Target, a helix-turn-helix domain-containing protein from Actinomycetes (possibly one domain of it): MSEAADRNPRVRLTSSSETGRAALATTDAAYYIGLAPATLKKWRVTGDGPPYVKIGTRIVYLVEDLHAWLLAHRIK

Starting antibody Fv: VH: QVQLQQSGPELVRPGVSVKISCKGSGYNFDISLMHWVKQSHAKSLEWIGVFLILRSKPNYNQKFKGRATMTVDKSSSTAYMELARLTSEDSAIYYCARLNMESLLEVGLSYWGQGTSVTVSS VL: DIVLTQSPASLAVSLGQRATISCRASESVNEDGDDLLNWFQQKPGQPPKLLISAASTLASGVPARFIGSGSGTDFSLNIHPVEEDDTAMYFCQQSLEYPYTFGGGTKLEIK

Structure prediction before any mutation:
Amino acid sequence: MSEAADRNPRVRLTSSSETGRAALATTDAAYYIGLAPATLKKWRVTGDGPPYVKIGTRIVYLVEDLHAWLLAHRIK
Amino acid sequence: QVQLQQSGPELVRPGVSVKISCKGSGYNFDISLMHWVKQSHAKSLEWIGVFLILRSKPNYNQKFKGRATMTVDKSSSTAYMELARLTSEDSAIYYCARLNMESLLEVGLSYWGQGTSVTVSS
Amino acid sequence: DIVLTQSPASLAVSLGQRATISCRASESVNEDGDDLLNWFQQKPGQPPKLLISAASTLASGVPARFIGSGSGTDFSLNIHPVEEDDTAMYFCQQSLEYPYTFGGGTKLEIK
């Protein structure tokens, strides 16, 4: 469990050992959903894109949120 | 326990291919990423690429594109990296590596295979 | 590609003293306050071991005497006090963009 998560009000608390929640930093997250990292960076500023977690200065994306975001934005 | 178990050492002639395996256990292999890294003479480290297992999608370092081929077998939780047209400069230790995806603080290459030594003899 | 330059290439430090290893990136590895620069330790015959992620975050099980600092393009790894077990190669690595790139390594010896 992350000690930093308890101190940052924007950070979701997690128990990685029990839930198996997977997280990726921006470049890997962008690759995971098939987008450029600059797109995710832009969307953090504009308020678009998948949810992310900020722990101090660290920015990560939960894989479950990336999957949900992809499903919600599926284009036929 | 997350474990990455690689195939054993290879001694090969120039011009042939080698295919290295990396079996992942103790985590959800199918939704993860597998990285591959080359180390020459136990010092110089070079990123070969990353494989997105969910979509069977590789991303190669341009230096290795056309010679390296990354694949997976989801049913056995095993990733493969094949390097073709080997020369003596390809003699190195090859690692598979996985990001720590279970910690929000420590998001880096925390899990490494034991390494596969490839020797290309002239 | 982001080039990482480490200095020195090798250093010898007396037991209990401070070792400082420098890593300089050819362009900033900072993204919205997140410095995507990692440090690895590698002992002979072993794979690299993550010491520090994101410039200053200590990896699990790594002693607090390993201290990462810096931002943007200039980073350092400090080891204080240096112990015999610290004899190893040290590499910086950036994860801001693909391809991931590594520094050339710094050999630390305890004299």
């Amino acid at each position: 469990m992350s000690e930093a998560a308890d101190r940052n009000p924007r950070v979701r608390l997690t128990s990685s050992s029990e839930t198996g929640r997977a997280a990726l930093a921006t470049t890997d997250a962008a690759y995971y959903i098939g987008l450029a990292p600059a797109t995710l960076k832009k969307w953090r500023v504009t308020g678009d894109g998948p949810p992310y977690v900020k722990i101090g200065t660290r920015i990560v994306y939960l894989v479950e949120d990336l999957h949900a975001w992809l499903l919600a934005h599926r284009i036929k | 326990q997350v474990q990455l178990q690689q195939s054993g050492p290879e001694l090969v002639r120039p011009g042939v291919s080698v295919k290295i395996s990396c079996k992942g256990s103790g985590y959800n292999f199918d939704i993860s990423l597998m990285h591959w890294v080359k180390q020459s003479h136990a010092k110089s480290l070079e990123w070969i690429g990353v494989f997105l297992i969910l979509r069977s999608k590789p991303n190669y370092n341009q230096k290795f594109k056309g010679r390296a081929t990354m694949t997976v077998d989801k049913s056995s939780s095993t990733a493969y990296m094949e390097l073709a047209r080997l020369t003596s400069e390809d003699s190195a230790i090859y690692y598979c590596a996985r990001l720590n995806m279970e910690s929000l603080l420590e998001v880096g290459l925390s899990y490494w295979g034991q390494g596969t030594s490839v020797t290309v003899s002239s | 590609d982001i080039v990482l330059t480490q200095s020195p290439a090798s250093l010898a430090v007396s037991l209990g003293q401070r070792a400082t290893i420098s890593c300089r990136a050819s362009e900033s590895v900072n993204e919205d306050g997140d410095d995507l620069l990692n440090w690895f330790q590698q002992k002979p015959g072993q794979p690299p071991k993550l010491l520090i992620s994101a410039a200053s975050t200590l990896a699990s099980g790594v002693p607090a005497r390993f201290i990462g600092s810096g931002s943007g393009t200039d980073f350092s790894l400090n080891i204080h006090p240096v112990e015999e077990d610290d004899t190893a190669m040290y590499f910086c690595q950036q994860s801001l963009e693909y391809p991931y790139t590594f520094g050339g390594g710094t050999k630390l010896e305890i004299k």

The site combined a helical face carrying target T27, D28, Y31 and Y32, strands with hydrophobic residues such as target L24 and I55, and the basic side chains of target K41, R44 and R58. The heavy chain covered mainly the aromatic and hydrophobic parts, while the light chain met the basic residues and target T27 and D28. Binder residues are labelled heavy or light and numbered sequentially along each chain. All structures and outcomes here came from computation, so they are plausible predictions that no experiment has checked.

The first variant, heavy L104I with light D34V/S53A, was computed to be unfavorable against the starting design, which remained the incumbent. Light D34 in CDR-L1 had formed a salt bridge with target R58 and a hydrogen bond to the backbone of target I59, neither of which a valine side chain can make. Heavy L104 had rested on target I55, and light S53 had grazed target R58. The variant could not be placed reliably, and no single substitution could be blamed.

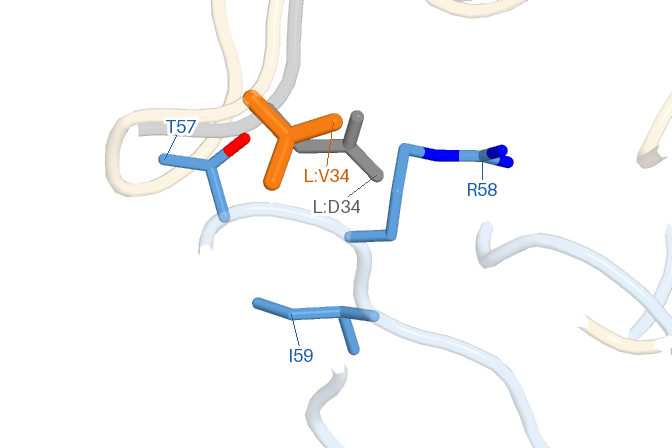
Light D34V overlaid on the earlier pose near target T57, R58 and I59, with the old side chain gray, the new one orange and target residues blue. Dashes in these pictures mark polar contacts in a single prediction; the text goes by what most predictions agree on, which may be fewer bonds.

Heavy K57W, in CDR-H2, was computed to be neutral and was not kept. The backbone hydrogen bond to target Y31 survived, as might be expected of a main-chain interaction. The indole also reached target G34, without evident benefit.

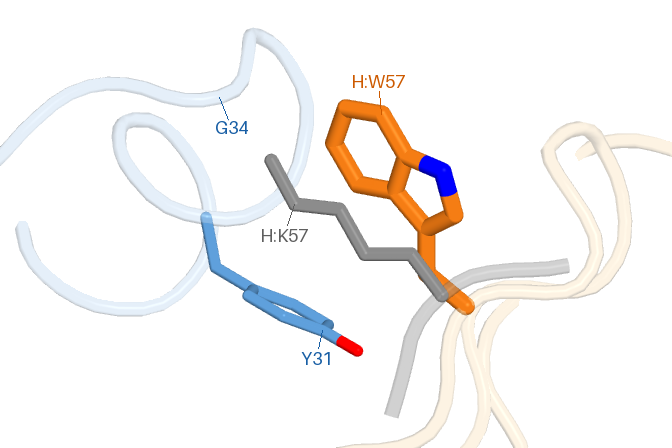
Heavy K57W beside target Y31 and G34.

In CDR-H3, heavy L99I made no appreciable computed difference, so leucine stayed. Leucine had lain against target D28, whereas isoleucine only brushed target A23, L24 and D28. The position apparently tolerated a looser fit from a side chain of equal size.

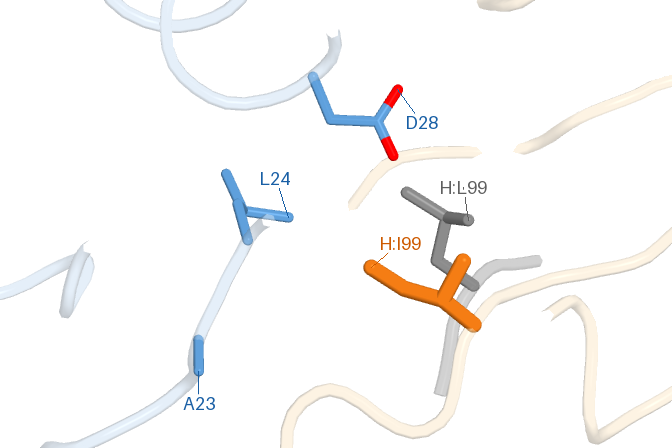
Heavy L99I with target A23, L24 and D28.

Pairing heavy L33R with light S95Y was computed to be unfavorable. Heavy L33 in CDR-H1 had nestled among target L24, D28, Y31 and Y32, while light S95 in CDR-L3 had scarcely reached target T27. Arginine may have fitted poorly in largely hydrophobic surroundings, or tyrosine may have lacked room, but there was no dependable pose from which to judge.

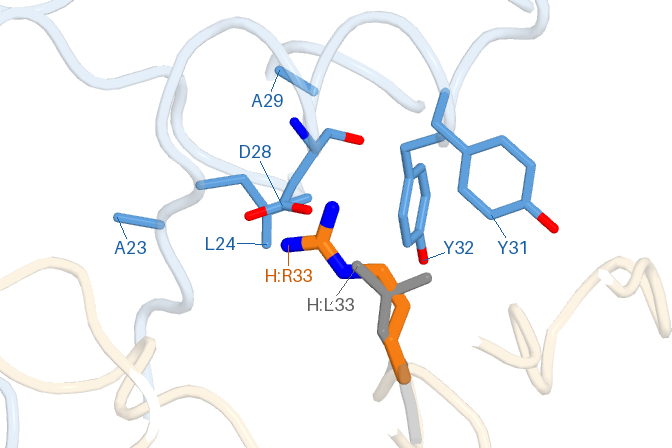
Heavy L33R overlaid on the earlier pose among target L24, D28, Y31 and Y32.

Heavy V107R in CDR-H3 came out about level with the incumbent and was set aside. Valine's contact with target L24 gave way to one with target V60, and the new positive charge sat close to target R58. Hydrogen bonds gained by the light chain to target T26 and T57 may have offset that repulsion.

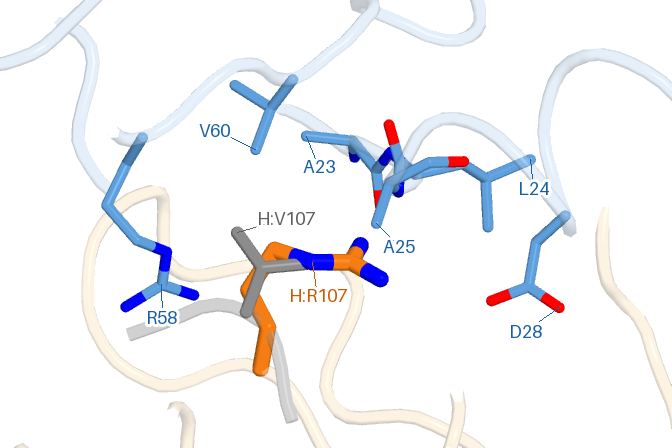
Heavy V107R near target L24, R58 and V60.

The computed effect of heavy V50Y/L52Y with light D34F was unfavorable. In CDR-H2, heavy V50 and L52 had both touched target Y31, and the latter also target Y32. Two tyrosines could have crowded that surface, and phenylalanine removed the carboxylate that had paired with target R58. With the complex uncertain, either explanation remained possible.

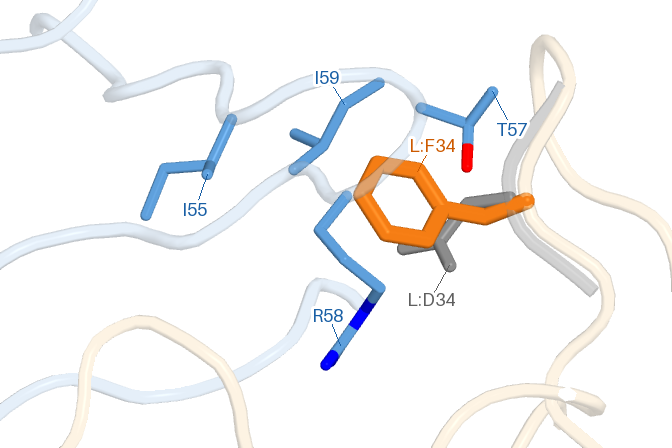
Light D34F overlaid on the earlier pose by target I55, T57, R58 and I59.

Heavy L54F/S110A was computed to be favorable and became the incumbent. In CDR-H2, heavy F54 retained leucine's contact with target Y32 and extended to target H67, plausibly because a broad ring suited those two aromatic neighbors. Heavy position 110 in CDR-H3 had no persistent target contact before or after. That suggested phenylalanine as the contributor, although it was never tested alone.

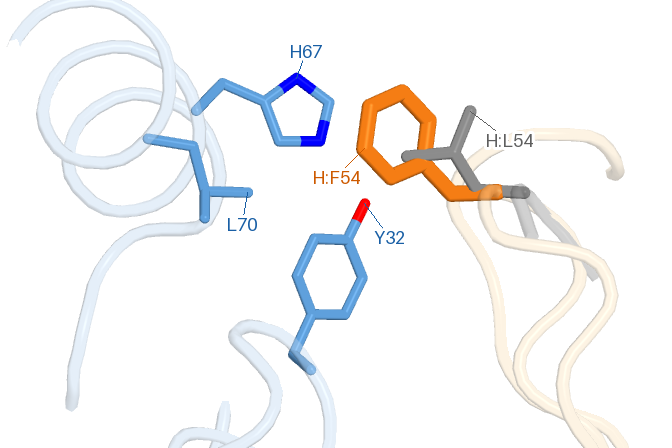
Heavy L54F with target Y32, H67 and L70.

Light G33S/L96V was computed to be unfavorable against this new incumbent. Light V96 in CDR-L3 preserved the backbone hydrogen bond to target T27, and light S33 in CDR-L1 pressed closer to target T57 than glycine had. However, light D34 lost its hydrogen bond to target I59, and light A54 left target R58. Replacing a flexible glycine may have disturbed the loop, though valine could also have contributed.

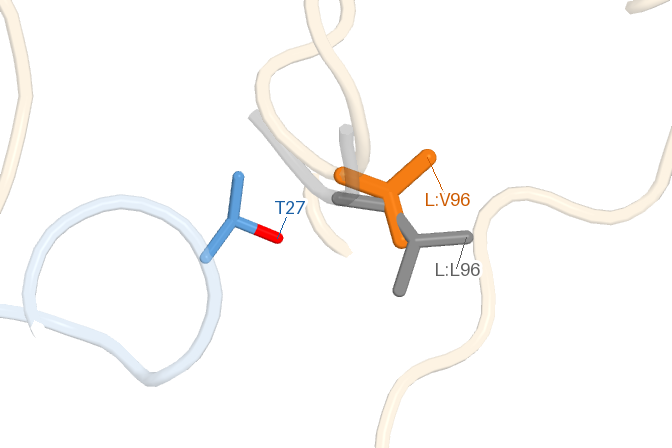
Light L96V next to target T27.

For heavy L33V/F54Q, the computed result was strongly unfavorable. Heavy L33 and F54 had both flanked target Y32, and between them had also covered target L24, Y31 and H67. Shortening one and making the other polar probably stripped hydrophobic cover from this patch, but no trustworthy pose emerged to show it.

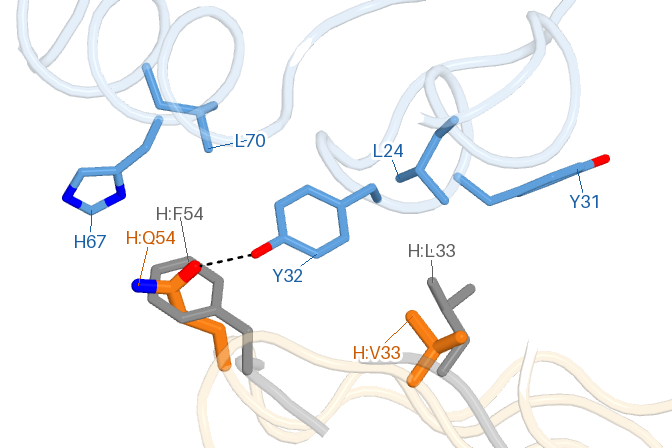
Heavy L33V/F54Q with target L24, Y31, Y32 and H67.

On its own, heavy V50Y was computed to be strongly unfavorable. Valine had sat against target Y31, and with tyrosine the antibody had no well-defined placement. This single substitution was enough to do harm, most likely because the space beside the target's ring could not take another.

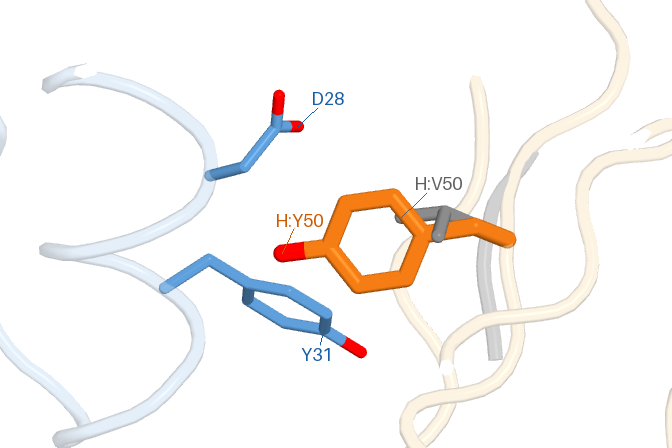
Heavy V50Y overlaid on the earlier pose beside target D28 and Y31.

Light D32F in CDR-L1 was computed to be unfavorable. Aspartate had touched target K41 and formed a salt bridge with target R44, while phenylalanine lay against target V45 and I59 instead. The new hydrophobic contacts seemingly did not repay the loss of the charge pair.

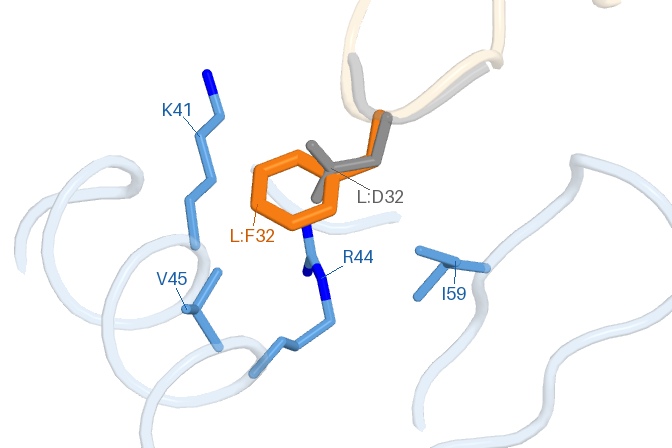
Light D32F among target K41, R44, V45 and I59.

At the adjacent position, light E31D was computed to be favorable and was carried forward. The salt bridge with target R44 persisted, a simple contact with target T26 became a hydrogen bond, and the side chain now also met target K41. Being one methylene shorter appeared to place the same charge better among these polar partners.

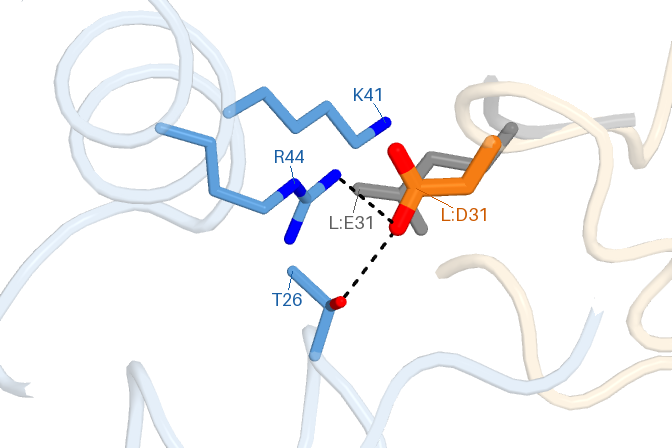
Light E31D with target T26, K41 and R44.

Light L96E gave a favorable computed result and joined the incumbent. Its backbone still hydrogen-bonded to target T27, and the glutamate added a salt bridge with target K41 that leucine could not offer. The gain probably came from CDR-L3 supplying another acid to the basic patch already engaged by CDR-L1.

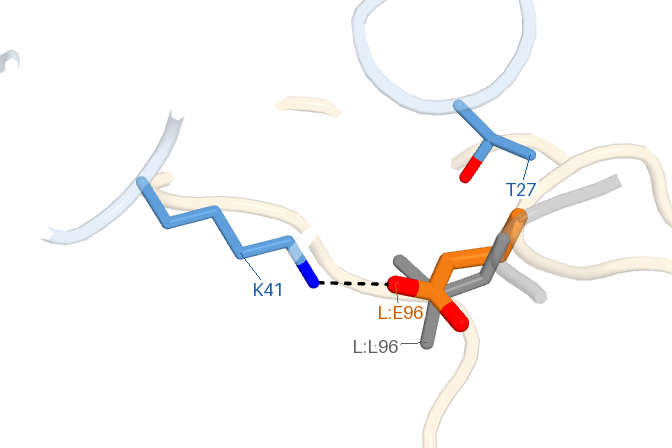
Light L96E beside target T27 and K41.

Heavy L105A together with light Y98F was computed to be unfavorable. In CDR-H3, alanine kept the backbone hydrogen bond to target R58 but gave up leucine's packing against target I55 and R58. In CDR-L3, phenylalanine stayed on target T27 and Y31 but lacked the hydroxyl that had bonded to target D28. Either loss, or both, could have accounted for the result.

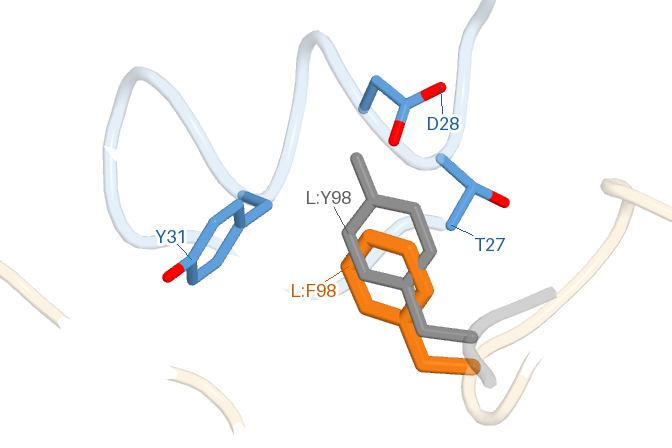
Light Y98F with target T27, D28 and Y31.

Heavy G108A was computed to be neutral, leaving the incumbent unchanged. Neither glycine nor alanine at this CDR-H3 position engaged the target consistently. Neighboring heavy V107 picked up a contact with target L24, to no clear advantage.

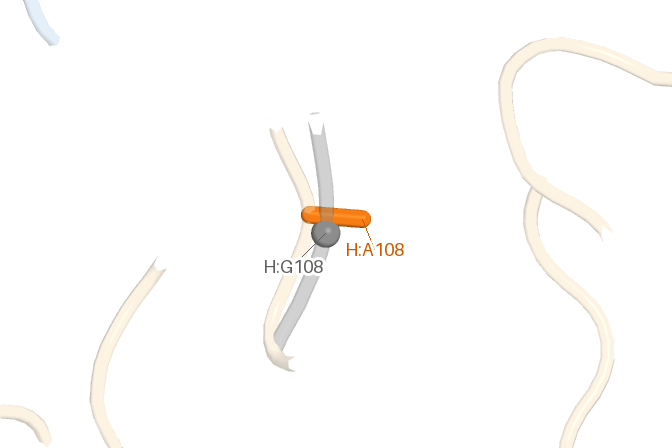
Heavy G108A, with no target residue close enough to be drawn.

Combining heavy G108A with light N30D/L36Q was computed to be favorable, and all three substitutions were kept. In CDR-L1, light D30 came just within reach of target K41, and light Q36 skimmed target A25 and R58 as leucine had. Heavy A108 stayed off the target, while heavy P58 gained a backbone hydrogen bond to target Y31. Since alanine alone had been neutral, the light substitutions were probably involved, perhaps through added negative charge, but such faint contacts explained little.

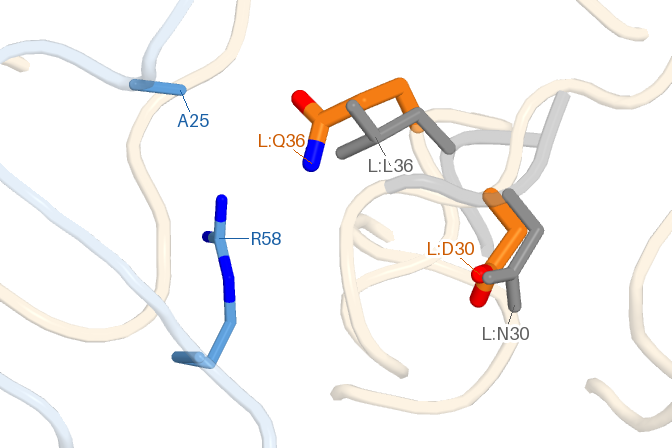
Light N30D/L36Q with target A25 and R58.

Heavy L99A with light G33S was computed to be strongly unfavorable. Alanine no longer reached target D28, while serine pressed on target T57 and I59. Some contacts appeared elsewhere, but heavy I31 and R55 lost hydrogen bonds to target Y32 and I33 respectively, and heavy L33 left target Y31. Alanine may have opened a gap that isoleucine had still filled. Light G33S had also been part of an earlier unfavorable variant, so the cause could not be assigned.

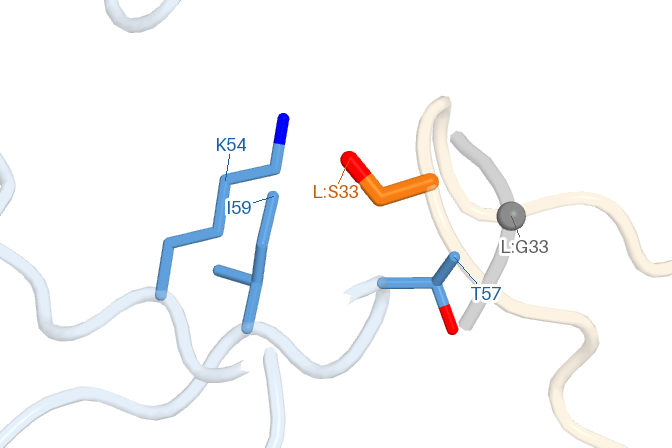
Light G33S near target K54, T57 and I59.

The best design carried heavy L54F/G108A/S110A and light N30D/E31D/L36Q/L96E. It was computed to be far more favorable than the start, with a confidently predicted interface.

Final sequence: VH: QVQLQQSGPELVRPGVSVKISCKGSGYNFDISLMHWVKQSHAKSLEWIGVFLIFRSKPNYNQKFKGRATMTVDKSSSTAYMELARLTSEDSAIYYCARLNMESLLEVALAYWGQGTSVTVSS VL: DIVLTQSPASLAVSLGQRATISCRASESVDDDGDDQLNWFQQKPGQPPKLLISAASTLASGVPARFIGSGSGTDFSLNIHPVEEDDTAMYFCQQSEEYPYTFGGGTKLEIK

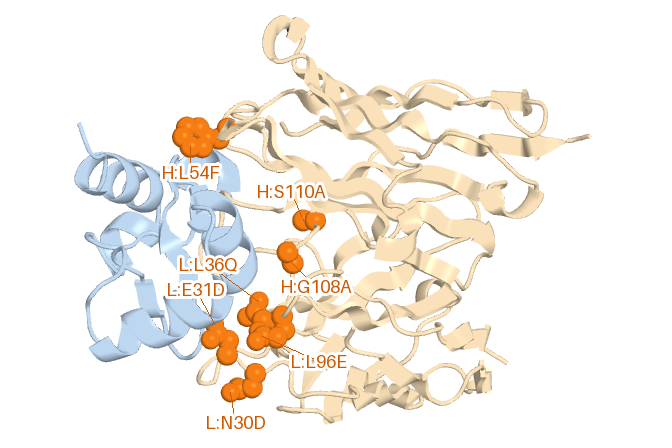
The whole final complex, with the target pale blue, the binder pale orange and side chains that differ from the start as orange spheres.

Overall, the predictions favored fitted hydrophobic cover around target Y31 and Y32: compact valine at heavy 50, leucines at heavy 33 and 52, and probably an aromatic ring at heavy 54 to reach target H67. Along the target's strands, heavy M101, L104 and L105 supplied nonpolar packing, supported by backbone hydrogen bonds, and heavy 99 accepted leucine or isoleucine. Opposite the basic residues, the predictions favored acids: aspartate at light 31 and 32 for target R44, glutamate at light 96 for target K41, and aspartate at light 34 for target R58. Light Y98 and Y100 offered hydroxyls to target D28.

The clearest things to avoid, as modelled, were tyrosine at heavy 50 and phenylalanine in place of the acid at light 32. Less directly, combined variants argued against changing heavy L33, shrinking heavy L99 or L105, replacing light G33, making light 34 hydrophobic, or removing the hydroxyl of light Y98.